The starting design was a 72-residue minibinder against a PH domain-containing protein from Rothia. Its fourth strand paired with a target strand through backbone hydrogen bonds, while its helix lay across the target's sheet and N-terminal tail.

Target: MPTPTTNAILAWTLISEIQHPADLPQILTTNEHPIVSFKTFRDSATFTNKRLIVRDAQGLTGKKVEMYSLPYSSIHMWSSENSASSLDRDEELELWTKMGHIKIRIRKGLDVRKIDRLISENVLK

Starting design: RKIVIFYNDFVLRFFKNGIVFRFRDGDTVQTFTFNKNFDDDFDSEEAFEEFVEKMIKFAEEEMEKRRKERKQ

Predicted starting complex, target first:
Amino acid sequence: MPTPTTNAILAWTLISEIQHPADLPQILTTNEHPIVSFKTFRDSATFTNKRLIVRDAQGLTGKKVEMYSLPYSSIHMWSSENSASSLDRDEELELWTKMGHIKIRIRKGLDVRKIDRLISENVLK
Amino acid sequence: RKIVIFYNDFVLRFFKNGIVFRFRDGDTVQTFTFNKNFDDDFDSEEAFEEFVEKMIKFAEEEMEKRRKERKQ
């Protein structure tokens, strides 16, 4: 049974869809390919066929890049919130995982239902 | 096997490897998905019913919390 809502340990915002980062293949494993990538405030997020990768550039020059790797197998529950009628407002996706509670804001214009479906297809194999 | 439960505007669906609760509150749709094996993760019908009741309560609390946050 999941615990009633607690503060998220990580929070990210997906701003817009982008081309996959050019240096992404350097960190992917055999038989891993990117599905969709998004701009975030500090770098990017990529959903692959195996995991969600979030890169978080830190510092004045951005030389310190933290990389979060969230395998789909670590997700035991998630929720999405969408408008039934439009994409004119921000939407929200929350994941309850082995690494903790993660909140992801989806900027207007993006459709969280597509992301929910992508997660479902990769978690519920 | 599909079990459909209605409460307000939500639908509860059970799949081999997942359980989906969907709620609608006006224009807002909230979908909760649990990575639970419908056939393997419940020891009894009572355990299943208890899970469903707890999940509905959890979802209602989450929706109320988010409604409050939006008003601020």
């Amino acid at each position: 049974m999941p615990t009633p809502t607690t503060n998220a340990i990580l929070a990210w915002t997906l701003i817009s869809e982008i081309q996959h980062p050019a240096d992404l293949p350097q960190i992917l494993t055999t038989n891993e390919h990117p599905i969709v990538s998004f701009k975030t405030f500090r770098d990017s997020a990529t959903f692959t066929n195996k995991r969600l990768i979030v890169r978080d550039a830190q510092g004045l020059t951005g030389k310190k890049v933290e990389m979060y790797s969230l395998p789909y197998s670590s997700i035991h529950m998630w929720s999405s919130e969408n408008s039934a009628s439009s994409l004119d407002r921000d939407e929200e996706l929350e994941l309850w995982t082995k690494m903790g509670h993660i909140k992801i804001r989806i900027r207007k214009g993006l459709d969280v239902r597509k992301i929910d479906r992508l997660i479902s297809e990769n978690v519920l194999k | 096997r599909k079990i459909v439960i209605f409460y307000n505007d939500f639908v509860l669906r059970f799949f081999k490897n997942g359980i989906v609760f969907r709620f609608r509150d006006g224009d807002t749709v909230q979908t909760f998905t649990f990575n639970k094996n419908f056939d393997d993760d419940f020891d009894s019908e009572e355990a299943f019913e208890e899970f469903v009741e707890k999940m509905i309560k959890f979802a209602e609390e989450e929706m109320e919390k988010r409604r409050k946050e939006r008003k601020q």

The structures were computed, and each verdict on binding is a prediction from the modelled interface, with nothing measured. Every round mutated the parent sequence, meaning the best binder so far.

Round 1 tried Q30R on the pairing strand, where the glutamine rested against target Glu81. With Q30R, the modelled complex seemed about as tightly bound as before. The arginine formed salt bridges to target Glu81, Glu92 and Glu94, but the cost of stripping water from those charges may have cancelled the gain. It was not kept.

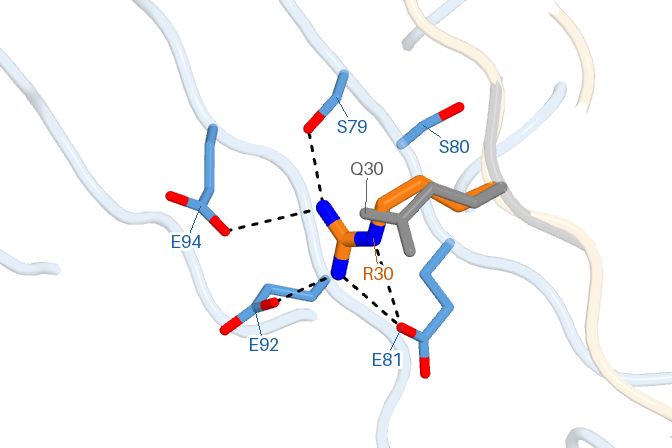
Q30R near target Ser79, Glu81, Glu92 and Glu94, with the old side chain gray, the new one orange and target residues blue. Throughout, dashed lines are the polar contacts of just the one model drawn; the discussion ignores those that don't recur across predictions.

Round 2, K54A/E61L, changed two helix residues that had no stable contact with the target. From what the model said, the pair likely had little effect on binding. Neither replacement engaged the target either, and the parent sequence stood.

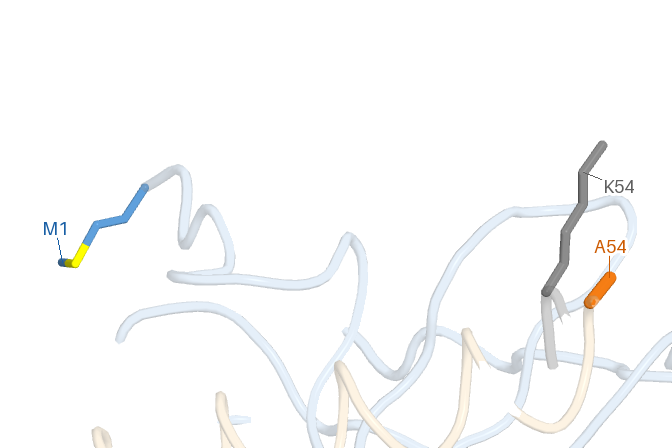
K54A with target Met1.

Round 3 was E62M, at a helix glutamate lying close to target Glu94. In this variant, predicted recognition of the target was better, and E62M was carried forward. The methionine settled against target Trp96, so the mutation probably both relieved a charge repulsion and added hydrophobic contact.

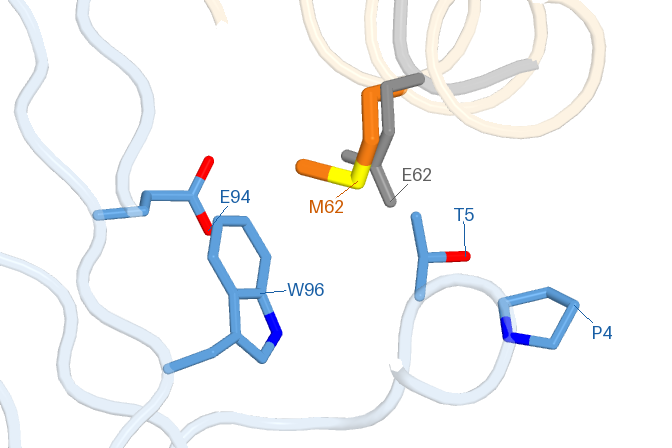
E62M among target Pro4, Thr5, Glu94 and Trp96.

Round 4 brought F38K/R66K. Binder Phe38 sat in a loop without a steady partner, while helix residue Arg66 hydrogen-bonded to target Ser79 and paired with target Glu94. The result was weaker predicted binding, and both were dropped. Lys66 reached target Glu81, Glu92 and Glu94 but lost the serine bond. Arginine's branched, hydrogen-bonding head may fit better, though F38K could have contributed.

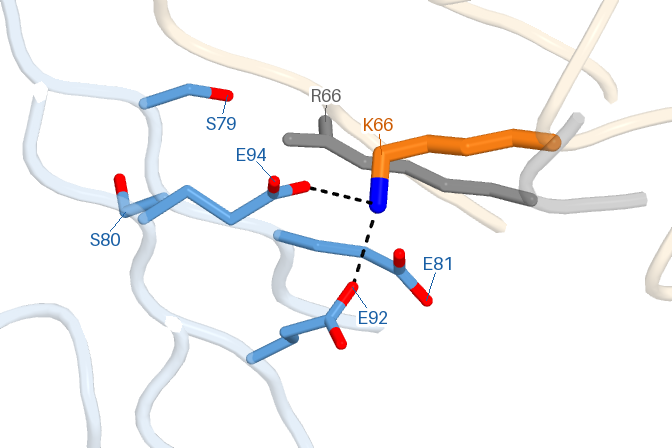
R66K facing target Ser79, Glu81, Glu92 and Glu94.

Round 5 made N37K, at a loop position with no lasting target contact. Set against the parent sequence, its computed affinity came out behind, so it was discarded. The lysine found no partner, and polar contacts elsewhere shifted both ways, leaving no clear explanation.

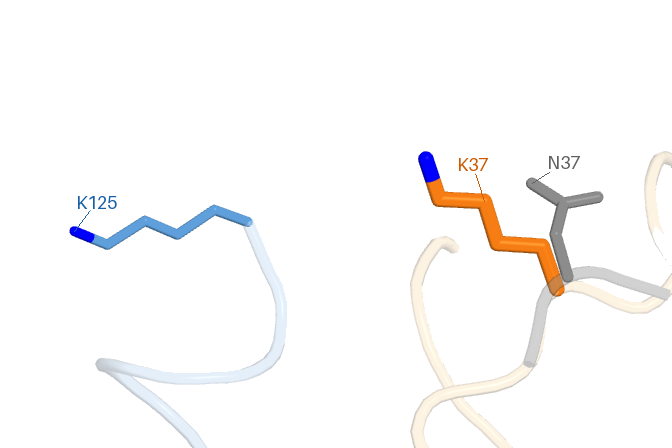
N37K with target Lys125.

Round 6 tested D27E/T28V at the entry to the pairing strand. Binder Asp27 bonded to the backbone of target Ala84 and paired with target Arg89, and binder Thr28 touched target Glu81. With these mutations, the modelled complex seemed far more loosely bound, and neither was kept. Glu27 traded the salt bridge for a bond to target Ser85, while Val28 still met Glu81. Losing a hydroxyl in such polar surroundings may have hurt, but the contacts hardly explain so large a drop.

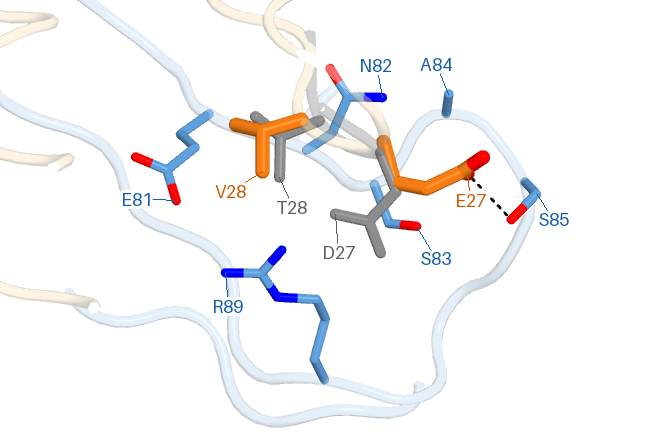
D27E/T28V beside target Glu81, Ala84, Ser85 and Arg89.

Round 7 was T28Y/F34V, both on the pairing strand. The threonine lay against target Glu81, and the phenylalanine against target Met1 and Met77. According to the model, the pair likely enhanced binding, and it joined the parent sequence. Tyr28 spanned target Glu81 and Arg89, Val34 held on to Met77, and binder Met55 picked up Met1. The ring's longer reach plausibly helped, although neither mutation was tested alone.

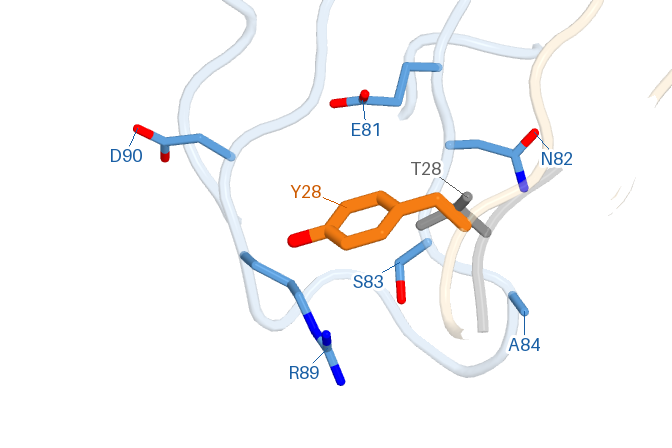
T28Y near target Glu81, Asn82 and Arg89.

Round 8 put F51M/F58R into the helix. Phe51 touched target Met1, and Phe58 nestled among target Pro2, Thr3, Pro4, Met77 and Trp96. Predicted recognition was far poorer in this variant, which was rejected. Neither new residue held a steady contact, and a charged arginine presumably could not replace a ring in that largely nonpolar patch.

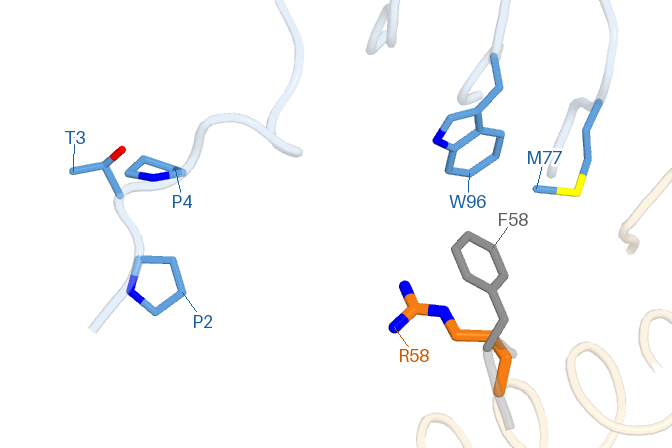
F58R with target Pro2, Pro4, Met77 and Trp96.

Round 9 tried F51M/M55N. Both original helix residues contacted target Met1, and Met55 also reached target Met77. What this produced was weaker predicted binding, so the parent sequence stayed. Met51 again lost touch, and Asn55 retained only Met1, suggesting a cost for thinning the hydrophobic cover. Since both rounds shared F51M, F58R looked more damaging than M55N.

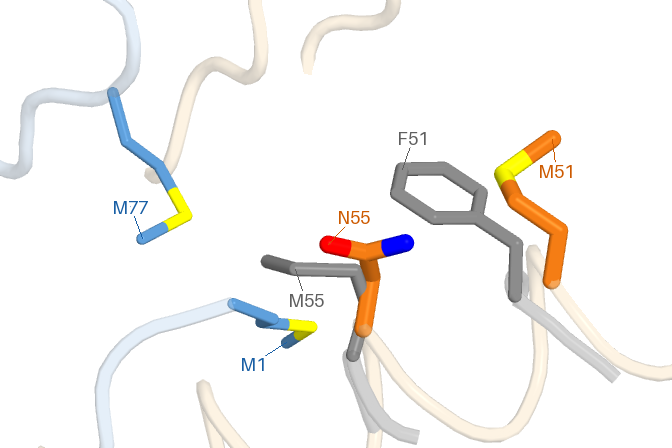
F51M/M55N with target Met1 and Met77.

Round 10 was D27E/N35T. Asp27 engaged target Ala84 and Arg89, while Asn35, at the strand's far end, paired with the backbone of target His76 and touched target Val123 and Leu124. The variant's computed affinity came out ahead, and both mutations were adopted. Glu27 preserved the aspartate's contacts, and Thr35 gave up Val123 and Leu124 but added a hydrogen bond to the His76 backbone. That bond and threonine's preference for strands may explain the gain, though D27E could share the credit.

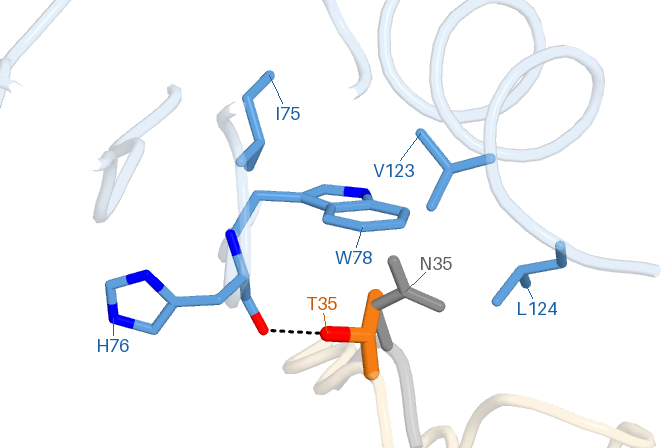
N35T beside target His76, Val123 and Leu124.

Round 11 introduced R22E/K65L. Arg22, on the third strand, had no steady target partner, and helix residue Lys65 only grazed target Asn7. With this pair, the modelled complex seemed more tightly bound, giving a new parent sequence. Glu22 stayed unengaged, whereas Leu65 lay against target Pro4 and Thr5. Nonpolar contact with the tail is the likelier cause, but it was not isolated, and binder Glu27 also shifted from target Ala84 and Arg89 to Asn82 and Ser85.

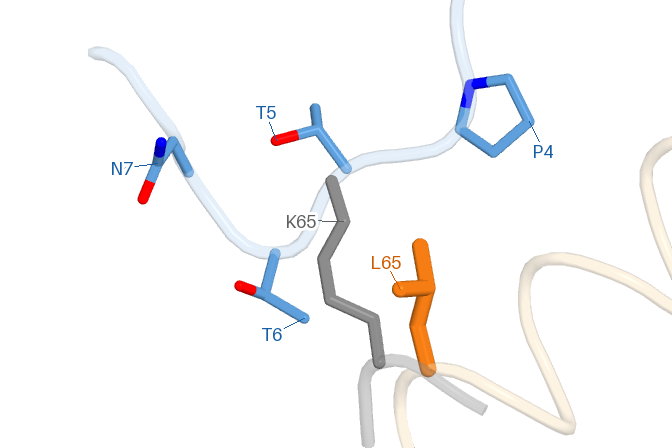
K65L along target Pro4, Thr5, Thr6 and Asn7.

Round 12 tested T31I/F38K. On the pairing strand, the Thr31 hydroxyl bonded to target Ser80 and Asp116, while Phe38 still lacked a partner. The model suggested that the pair likely diminished binding, and it was set aside. Ile31 kept only the backbone pairing with Ser80, and Lys38 made no stable contact. The lost polar bonds may have mattered, but F38K had now appeared in two setbacks.

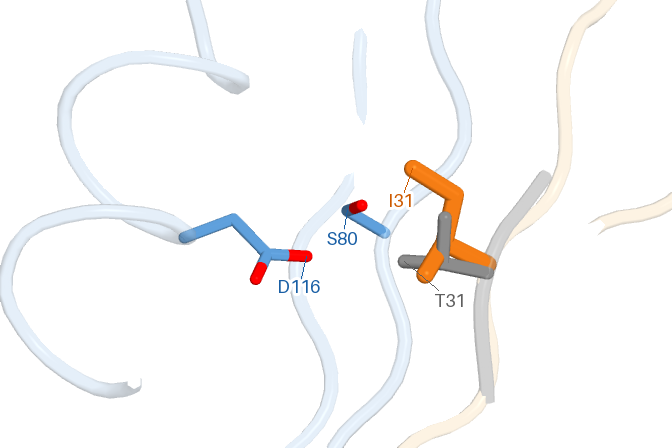
T31I with target Ser80 and Asp116.

Round 13 was Y28V/R66K. The tyrosine hydrogen-bonded to target Glu81 and leaned on Asn82, and the arginine linked target Ser79 and Glu94. Predicted recognition was poorer, and the variant was dropped. Val28 merely touched Glu81, and Lys66 again exchanged the serine bond for salt bridges. Either loss could have been responsible.

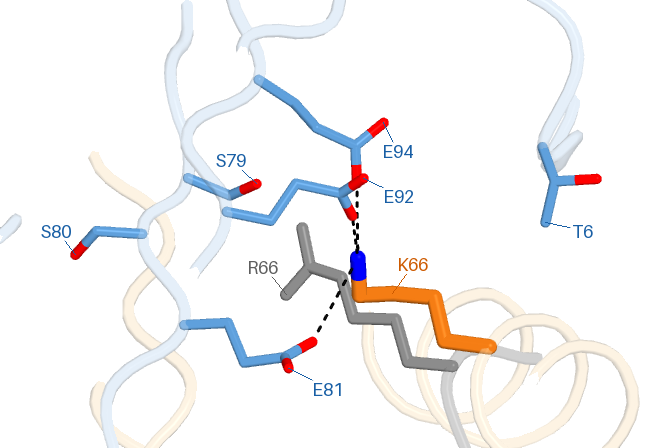
R66K near target Ser79, Glu81, Glu92 and Glu94.

Round 14 made Q30R/T35D. Gln30 rested on target Glu81, and the Thr35 side chain bonded to the backbone of target His76. The mutations produced weaker binding in the model and were not retained. Arg30 found the same glutamates as in round 1, while Asp35 kept the strand pairing but lost the side-chain bond. Aspartate has no hydroxyl to donate from and is a poor strand former, making it the likelier cause.

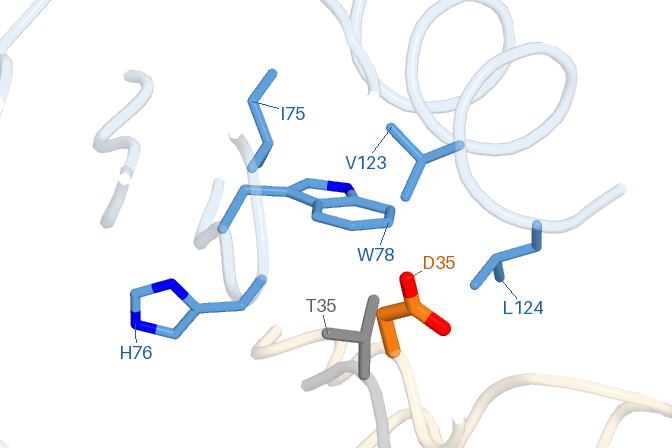
T35D beside target His76, Val123 and Leu124.

Round 15, Q30R/T31I, replaced the glutamine touching target Glu81 and the threonine bonded to target Ser80 and Asp116. Computed affinity came out about even with the parent sequence, which stayed in place. Arg30 made its salt bridges and Ile31 lost the hydroxyl's bonds. Either the effects offset each other or both were small.

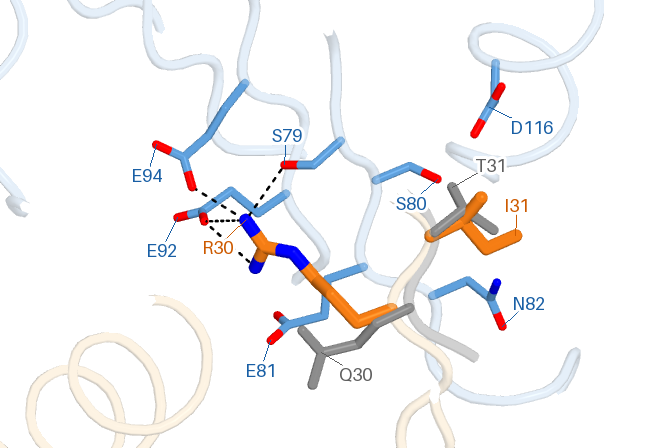
Q30R/T31I with target Ser80, Glu81, Glu92, Glu94 and Asp116.

Round 16 tried Q30R/R66K, where the original residues contacted target Glu81 and target Ser79 and Glu94, respectively. The modelled complex seemed more loosely bound, so the pair was left out. Arg30 took over Ser79 and the acidic cluster, leaving Lys66 paired with target Glu92 and touching Glu81. Extra positive charge apparently could not substitute for binder Arg66.

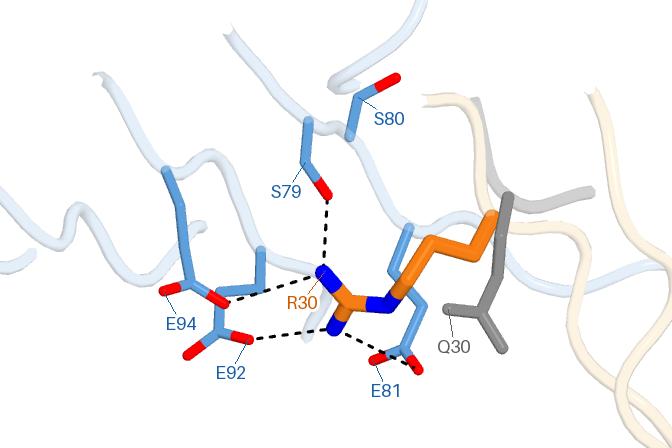
Q30R facing target Ser79, Glu81, Glu92 and Glu94.

Round 17 was F15L/V34F. Phe15, on the second strand, lay against target Leu124, and Val34 against target Met77. Going by the model, this likely reduced binding, and it was not adopted. Leu15 scarcely reached Leu124, binder Asn17 lost contacts with the target's C-terminus, and Phe34 gained no new partner. A looser hold on that terminus is a plausible reason, though the bulk restored at position 34 may also have counted.

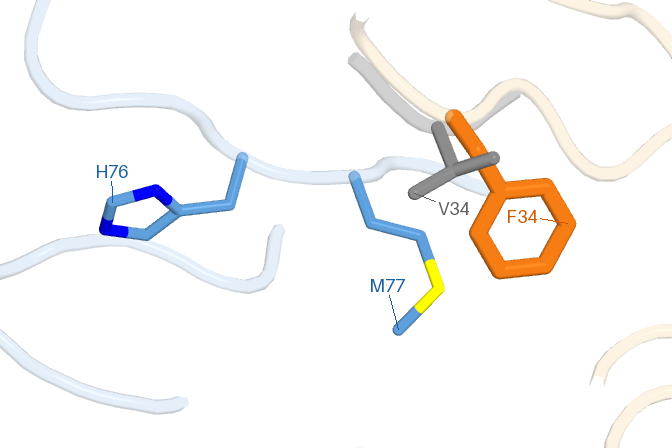
V34F with target His76 and Met77.

Round 18 tested Y28V/Q30R. Both original residues touched target Glu81, with the tyrosine also hydrogen-bonding to it and contacting target Asn82. Predicted affinity fell behind that of the parent sequence. Val28 lost the hydrogen bond and Asn82, and Arg30 paired only with Glu81. Every variant with valine at 28 had fared worse, which suggests a poor fit, although it was never tried alone.

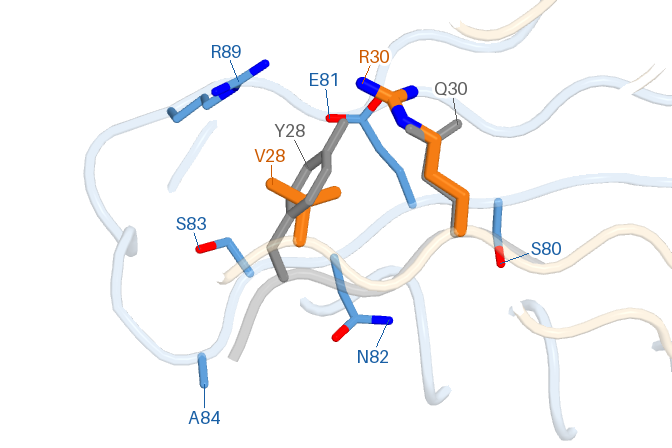
Y28V/Q30R near target Glu81, Asn82 and Arg89.

The best design overall came from round 11. It carried R22E/D27E/T28Y/F34V/N35T/E62M/K65L and was predicted to bind far better than the start, with a confidently modelled interface.

Final design: RKIVIFYNDFVLRFFKNGIVFEFRDGEYVQTFTVTKNFDDDFDSEEAFEEFVEKMIKFAEEMMELRRKERKQ

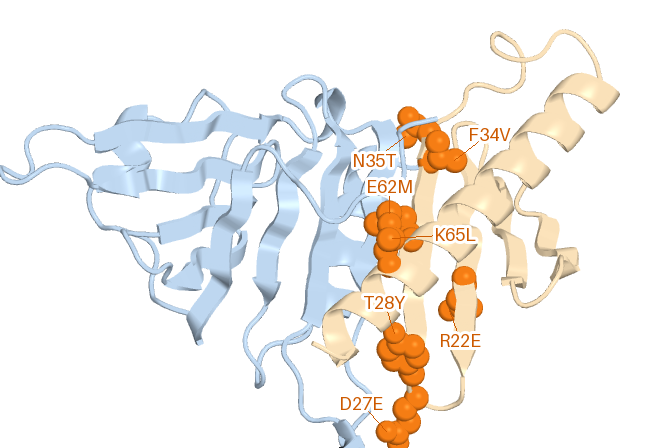
The final complex, with the target pale blue, the binder pale orange and side chains that differ from the start as orange spheres.

For this target, the predictions favor a binder strand paired along target His76 to Asn82, with tyrosine at binder position 28, valine at 34 and threonine at 35. On the helix they favor a hydrophobic face of Phe51, Met55, Phe58, Met62 and Leu65, covering the target's N-terminal tail, Met77 and Trp96. Around that core, they favor binder Arg66 linking target Ser79 and Glu94, and binder Phe15 against target Leu124.

They disfavor charged or polar residues in the hydrophobic face, valine at 28, aspartate at 35, and lysine at 37, 66 and possibly 38. Extra salt bridges from position 30 brought no predicted gain. Most of these preferences rest on paired mutations, and the only improvement traced to a single change was replacing the glutamate at 62 with methionine.